# Reading the interface of a nanobody and an ANTAR domain-containing protein

The starting design was a 122-residue nanobody (VHH) modelled against an ANTAR domain-containing protein from Micrococcales. All structures and binding effects described here were predicted by computer, and none was measured in a laboratory.

Target sequence: MLLAWRDPALEQTCSSSDAIELRWPQSADAVRRLLWTVKHCRDLAALLRHPSVRVTSDSHRTETSLSVQMRKAGMRAMALARTGEVLGIAEADQLLRHASTTTALLVADLMAEGSGSLRKAM

Starting nanobody: QVQLQESGGGLVQAGGSLRLSCAASGNIRGIVAMGWYRQAPGKERELVAGITRGGKTIYADSVKGRFTISRDNAKNTVYLQMNSLKPEDTAVYYCAVLADISDSPFQFKFYWGQGTQVTVSS

Here is the predicted structure of the unmutated complex.
Amino acid sequence: MLLAWRDPALEQTCSSSDAIELRWPQSADAVRRLLWTVKHCRDLAALLRHPSVRVTSDSHRTETSLSVQMRKAGMRAMALARTGEVLGIAEADQLLRHASTTTALLVADLMAEGSGSLRKAM
Amino acid sequence: QVQLQESGGGLVQAGGSLRLSCAASGNIRGIVAMGWYRQAPGKERELVAGITRGGKTIYADSVKGRFTISRDNAKNTVYLQMNSLKPEDTAVYYCAVLADISDSPFQFKFYWGQGTQVTVSS
């Protein structure tokens, strides 16, 4: 799938293997694998069928977003139409309607274990 | 895992009718929507019709008024009644299932079958 980025700083970090390693030293491989896997799925239906990917609905936000998790890494993203507009896919019928034609995601956030707070060793 | 058994495809003359059926089996707890996709040669797989557990239906514009989707929730079976068939309806038809496989958070999985050929001759 094509990844668009809401945060240019996050995009810059995720475009460099060294920057990923620096940002998530304990989960860099998981972050790279998540990004590779999402990029190599053709569409949202392929992503929803992937055995190692967990897709959950975030119904608690005012924006329609999906949580895409793989092992220790995850992203929060929105489905993009071919026109570039954000699709409302919070409900089962809309997810069924758009899954095979959604080929792009807008990445809002990326989370992984071992970001700076874990290094402070609580 | 979910297994899908599709039936009812075949060869029919234009103006004719077919009824497709799809039975879901295996880990079917949490099926939230079922439907039909189709793929013609050289085209992308597209939604034809879908139905939610609550009975909400959706249709592609090209099949509205000609096709009717229905669901037997007790049998986890979806049906597609196809009337007034046109040569343009010629495709492989895929049963599709959307499942919520986790109680909290809701985790979506998408399944589809091996497909059944529908051929409409002029």

Residues are numbered sequentially along each chain, without an antibody numbering scheme. The nanobody's CDR3 ran alongside the target strand from R54 to S57, pairing backbone to backbone, and reached the helix bearing A45, L48 and R49. Its other loops and framework covered the target helix from A92 to A99. Salt bridges joined nanobody E44 to target R42 and R82, and nanobody K56 to target D93.

Each design added mutations to the parent sequence, meaning the best one so far, and was ranked against it by predicted binding.

## Design 1

The mutations were A to D at position 33 (CDR1) and F to Y at position 108 (CDR3). A33 had grazed target A92 and L96, while F108 had rested on target S57 and L95 and paired with the V55 backbone.

The design ranked far worse, and no reliable complex emerged. Burying a charge beside a leucine is a plausible cause, though this pair could not separate the two mutations.

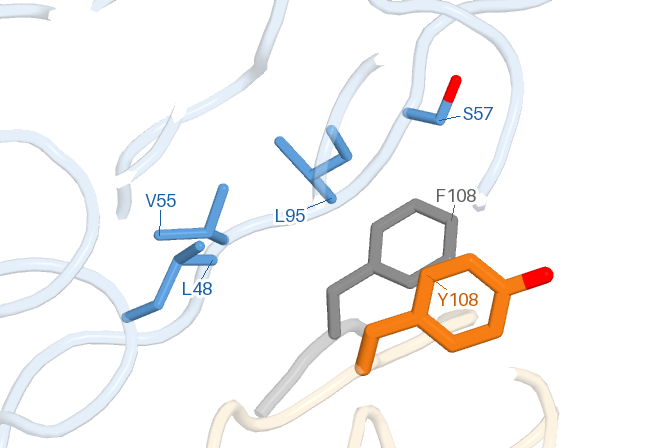
F to Y at position 108, overlaid on the parent's pose near target L48, V55, S57 and L95, with the old side chain gray, the new one orange and the target blue. Here and below, any dashes link polar atoms that lie close in one sampled model; a bond that most other predictions lack is treated as absent in the text.

## Design 2

CDR3 received F to K at position 106 and K to R at position 109. F106 had made a backbone hydrogen bond with target S57, and K109 had bonded to the backbone of target H50 and V53.

This design ranked better and became the parent sequence. K106 only brushed the target strand, and R109 kept the bond to H50. Arginine is well suited to backbone carbonyls, but these contacts did not explain the gain.

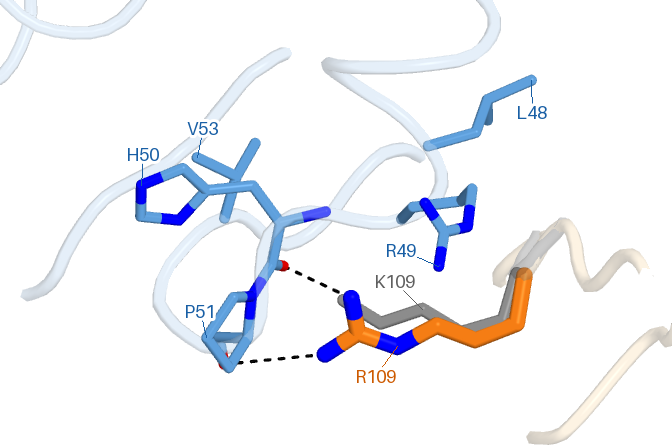
K to R at position 109, beside target L48, R49, H50, P51 and V53.

## Design 3

F to Y at position 108 came alone, adding a hydroxyl to the ring that lay against target S57 and L95.

The ranking was about the same, so the parent stayed. Y108 retained the L95 contact and the V55 backbone bond. Tolerance of tyrosine here pointed to D33 as the likelier problem in design 1.

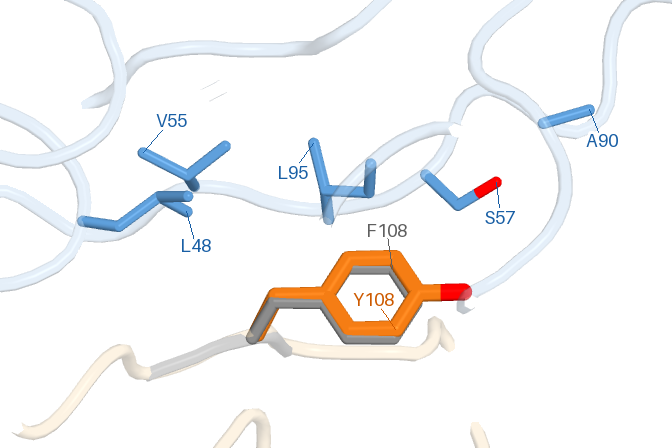
F to Y at position 108, among target L48, V55, S57, A90 and L95.

## Design 4

G to N at position 35 (CDR1) accompanied I to F at position 51 (CDR2). Both original residues had been in faint contact with target L96.

The pair ranked far worse and could not be placed on the target with confidence. Either larger side chain may have crowded the interface or disturbed the nanobody's own fold.

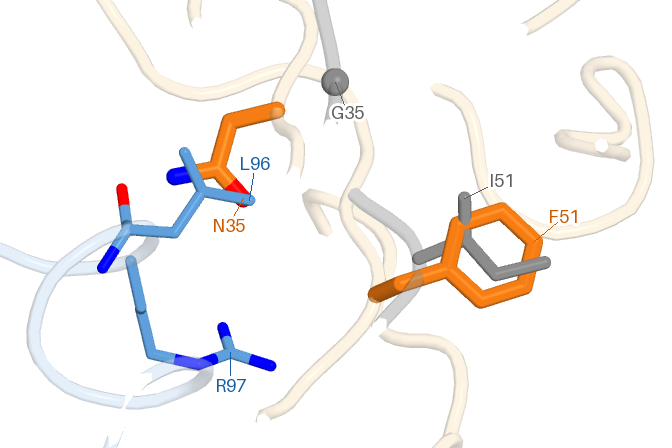
G to N at position 35 and I to F at position 51, overlaid on the parent's pose near target L96 and R97.

## Design 5

This design combined Y to M at position 59 (CDR2) with L to F at position 98 (CDR3). Y59 had skimmed target R97, and L98 had sat against target A92 and L95.

It ranked far worse. M59 made no lasting contact, while F98 lay against target L95, L96 and A99. Nanobody Y37 and F110 both lost L96, suggesting that the new ring displaced its neighbours.

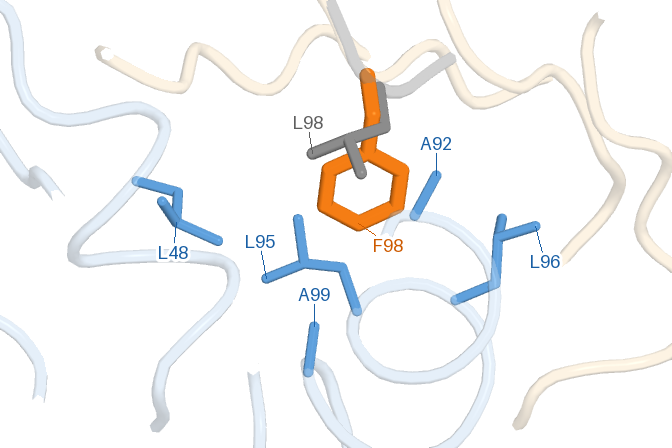
L to F at position 98, with target L48, A92, L95, L96 and A99.

## Design 6

The mutations were T to K at position 52 (CDR2) and F to M at position 108. T52 had leaned on target D93, and F108 on target S57 and L95.

Despite looking conservative in part, the design ranked far worse. K52 formed a salt bridge with target E91, and M108 spread from target L48 across the strand to L95. Meanwhile, nanobody Y37 lost target S100, and P105 lost target T56. Flexible side chains may have fitted less well, a reminder that new contacts need not improve a prediction.

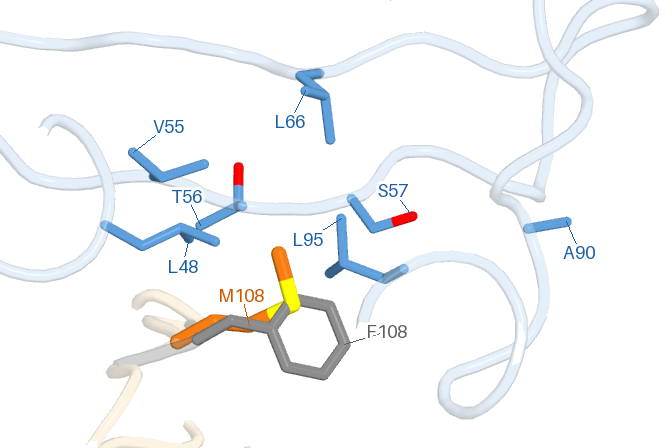
F to M at position 108, surrounded by target L48, V55, T56, S57, L66, A90 and L95.

## Design 7

P to L at position 105 was paired with F to G at position 108. P105 had touched target T56, near where the F108 ring met target S57 and L95.

The result ranked far worse than the parent. L105 had no stable partner, and G108 kept only its backbone bond to target V55. Removing the ring probably left a cavity, and both mutations could have loosened CDR3.

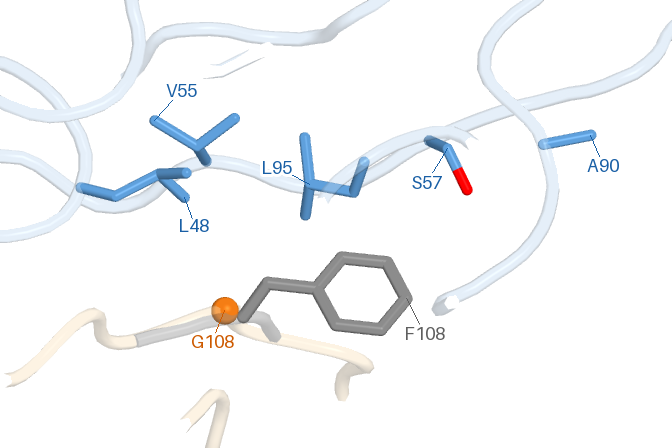
F to G at position 108, near target L48, V55, S57, A90 and L95.

## Design 8

Next came V to M at position 32 (CDR1) and Q to T at position 107 (CDR3). V32 had contacted target A92, and Q107 had lain across target R54 and T56.

The design ranked better, and both mutations were carried forward. Each kept the same partners, while nanobody F108 gained target V55 and L66, and W112 gained target A45. Threonine favors extended backbones and may have steadied the strand pairing, although M32 could also have contributed.

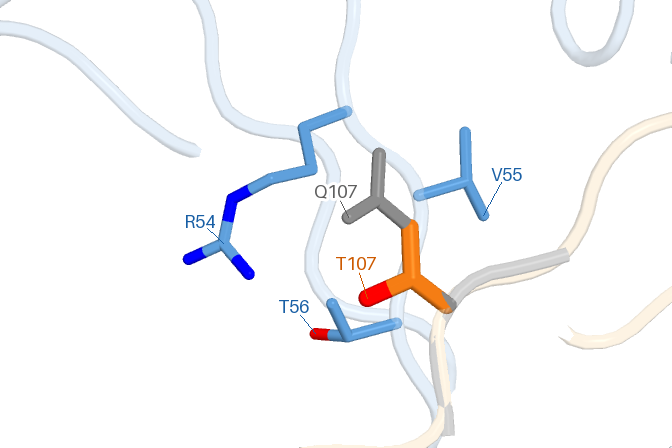
Q to T at position 107, alongside target R54, V55 and T56.

## Design 9

The single mutation was G to R at position 50 (CDR2), where glycine had just reached target L96.

It ranked far worse. The nanobody adopted a different pose, with R50 forming a salt bridge to target E63 and touching V86. The original interface probably had no room for arginine.

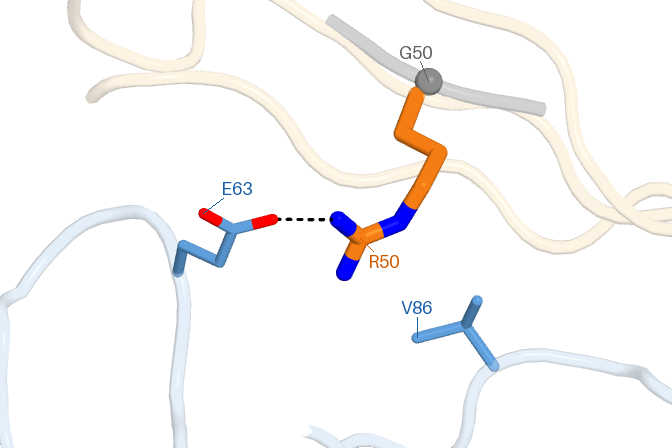
G to R at position 50, near target E63 and V86, with the parent overlaid on the new pose.

## Design 10

G to A at position 50 placed one methyl group at the same light contact with target L96.

This ranked worse. A50 still only grazed L96. Although nanobody Y37 and L98 gained contacts, R45 lost its backbone bond to target S100, and W112 lost target A45. Even a methyl group seemed enough to shift the fit.

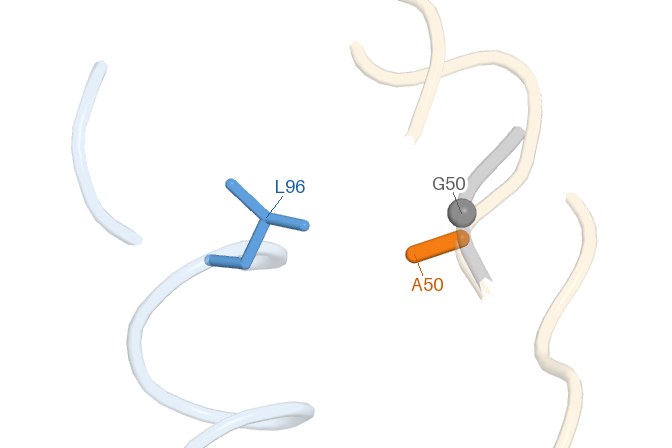
G to A at position 50, next to target L96.

## Design 11

The mutation was F to L at position 110 (CDR3). F110 had spanned two target helices, touching A45, L48 and R49 on one and L96 and A99 on the other.

The design ranked better and replaced the parent sequence. L110 stayed with the first helix and added a backbone hydrogen bond with target L48, while nanobody A33 and L98 closed onto target L96. A smaller hydrophobic side chain apparently let the surfaces settle together.

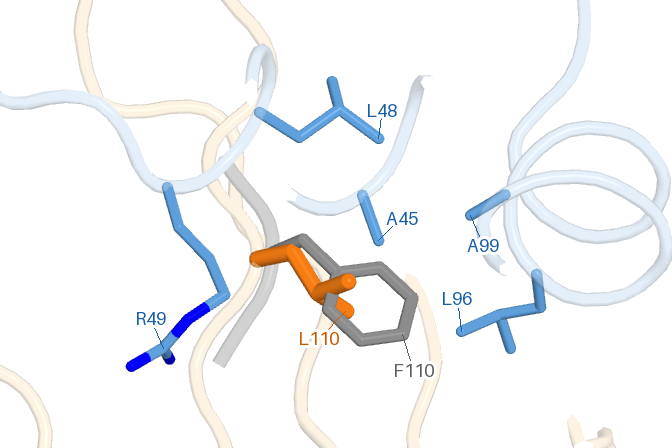
F to L at position 110, among target A45, L48, R49, L96 and A99.

## Design 12

L to R at position 110 altered the residue nestled against target A45, L48 and R49.

The design ranked far worse, with no dependable binding arrangement predicted. A long, positive side chain was probably ill suited to a mostly nonpolar pocket bordered by target R49.

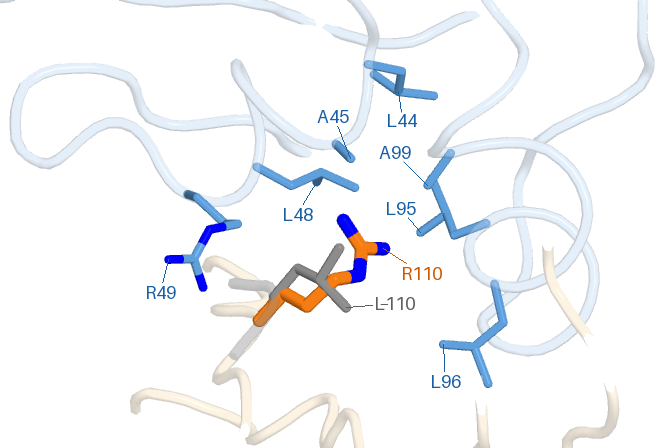
L to R at position 110, overlaid on the parent's pose near target L44, A45, L48, R49, L95, L96 and A99.

## Design 13

Y to P at position 59 came with Y to W at position 111 (CDR3). In this parent, the Y59 backbone had bonded to target R97, while Y111 had brushed target R49.

The ranking was essentially unchanged, and neither mutation was kept. P59 only skimmed R97, and W111 had no consistent contact. Both positions looked peripheral, making F98 the stronger suspect in design 5.

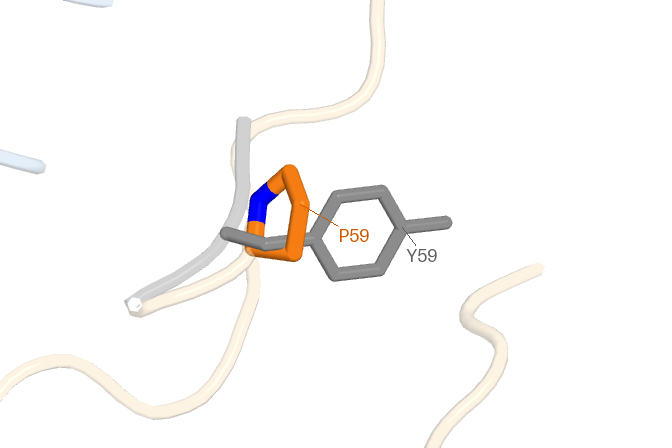
Y to P at position 59, with no target residue close enough to be drawn.

## Design 14

T to I at position 107 changed the side chain lying over target R54 and T56.

It ranked level with the parent, which was retained. I107 touched only R54, and nanobody P105 lost target T56, but L110 gained a backbone bond to target R49. Threonine's hydroxyl seemed dispensable, perhaps because isoleucine shares its branched shape.

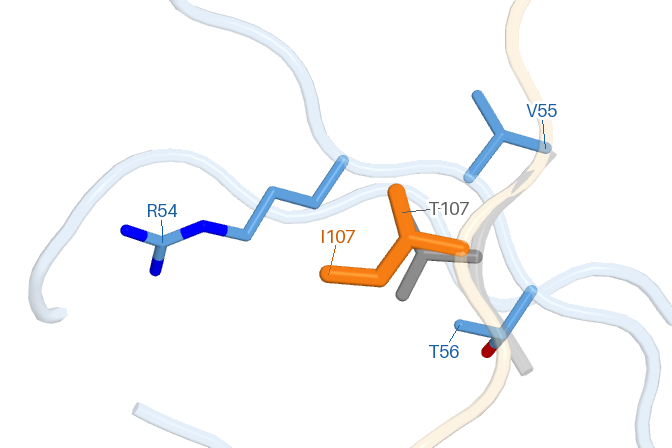
T to I at position 107, beside target R54, V55 and T56.

## Design 15

The mutations were A to Y at position 33 and Y to D at position 111. A33 had rested against target L96, and Y111 had lightly touched target R49.

The pair ranked far worse. Y33 reached target A92, D93 and L96, while D111 formed no salt bridge with R49. Nanobody Y37, I58 and R109 lost their respective contacts with target S100, D93 and H50. The bulky Y33 may have wedged the surfaces apart, though D111 could share responsibility.

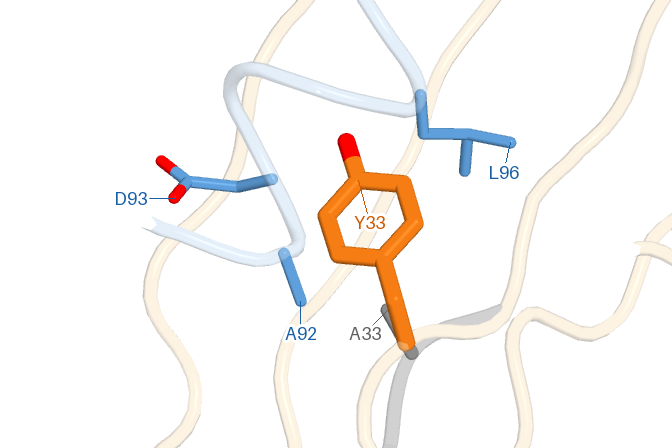
A to Y at position 33, against target A92, D93 and L96.

## What the predictions favor

Design 11 was the best overall, ranking far better than the start with a confidently predicted interface. It carried M32, K106, T107, R109 and L110.

Final nanobody: QVQLQESGGGLVQAGGSLRLSCAASGNIRGIMAMGWYRQAPGKERELVAGITRGGKTIYADSVKGRFTISRDNAKNTVYLQMNSLKPEDTAVYYCAVLADISDSPKTFRLYWGQGTQVTVSS

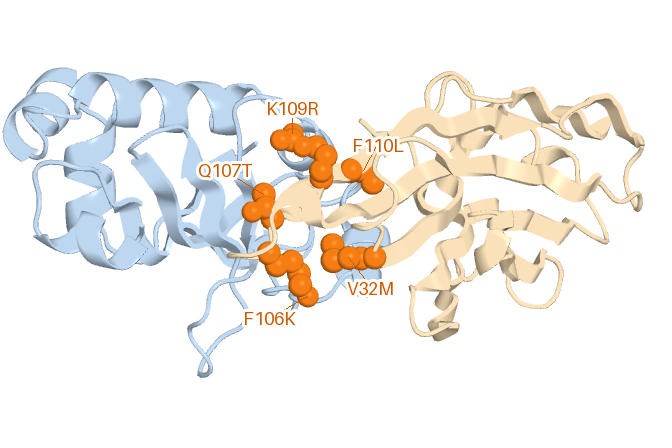
The final complex, with the target pale blue, the nanobody pale orange and side chains that differ from the start as orange spheres.

The predictions favor a close hydrophobic fit around target L48, L95 and L96. On the nanobody, that means leucine at 110, leucine retained at 98, and phenylalanine or tyrosine at 108, whose backbone pairs with target V55. Threonine or isoleucine suits 107, and arginine at 109 can bond to the backbone around target H50. Nanobody Y37, L47, I58 and W112 complete the packing, with the E44 and K56 salt bridges alongside.

The space facing target L96 appears tight, favoring glycine at nanobody position 50 and, on evidence from paired mutations, small residues at 33 and 35. The models argue against added bulk there, charge at 33 or 110, and extra contacts that displace existing ones.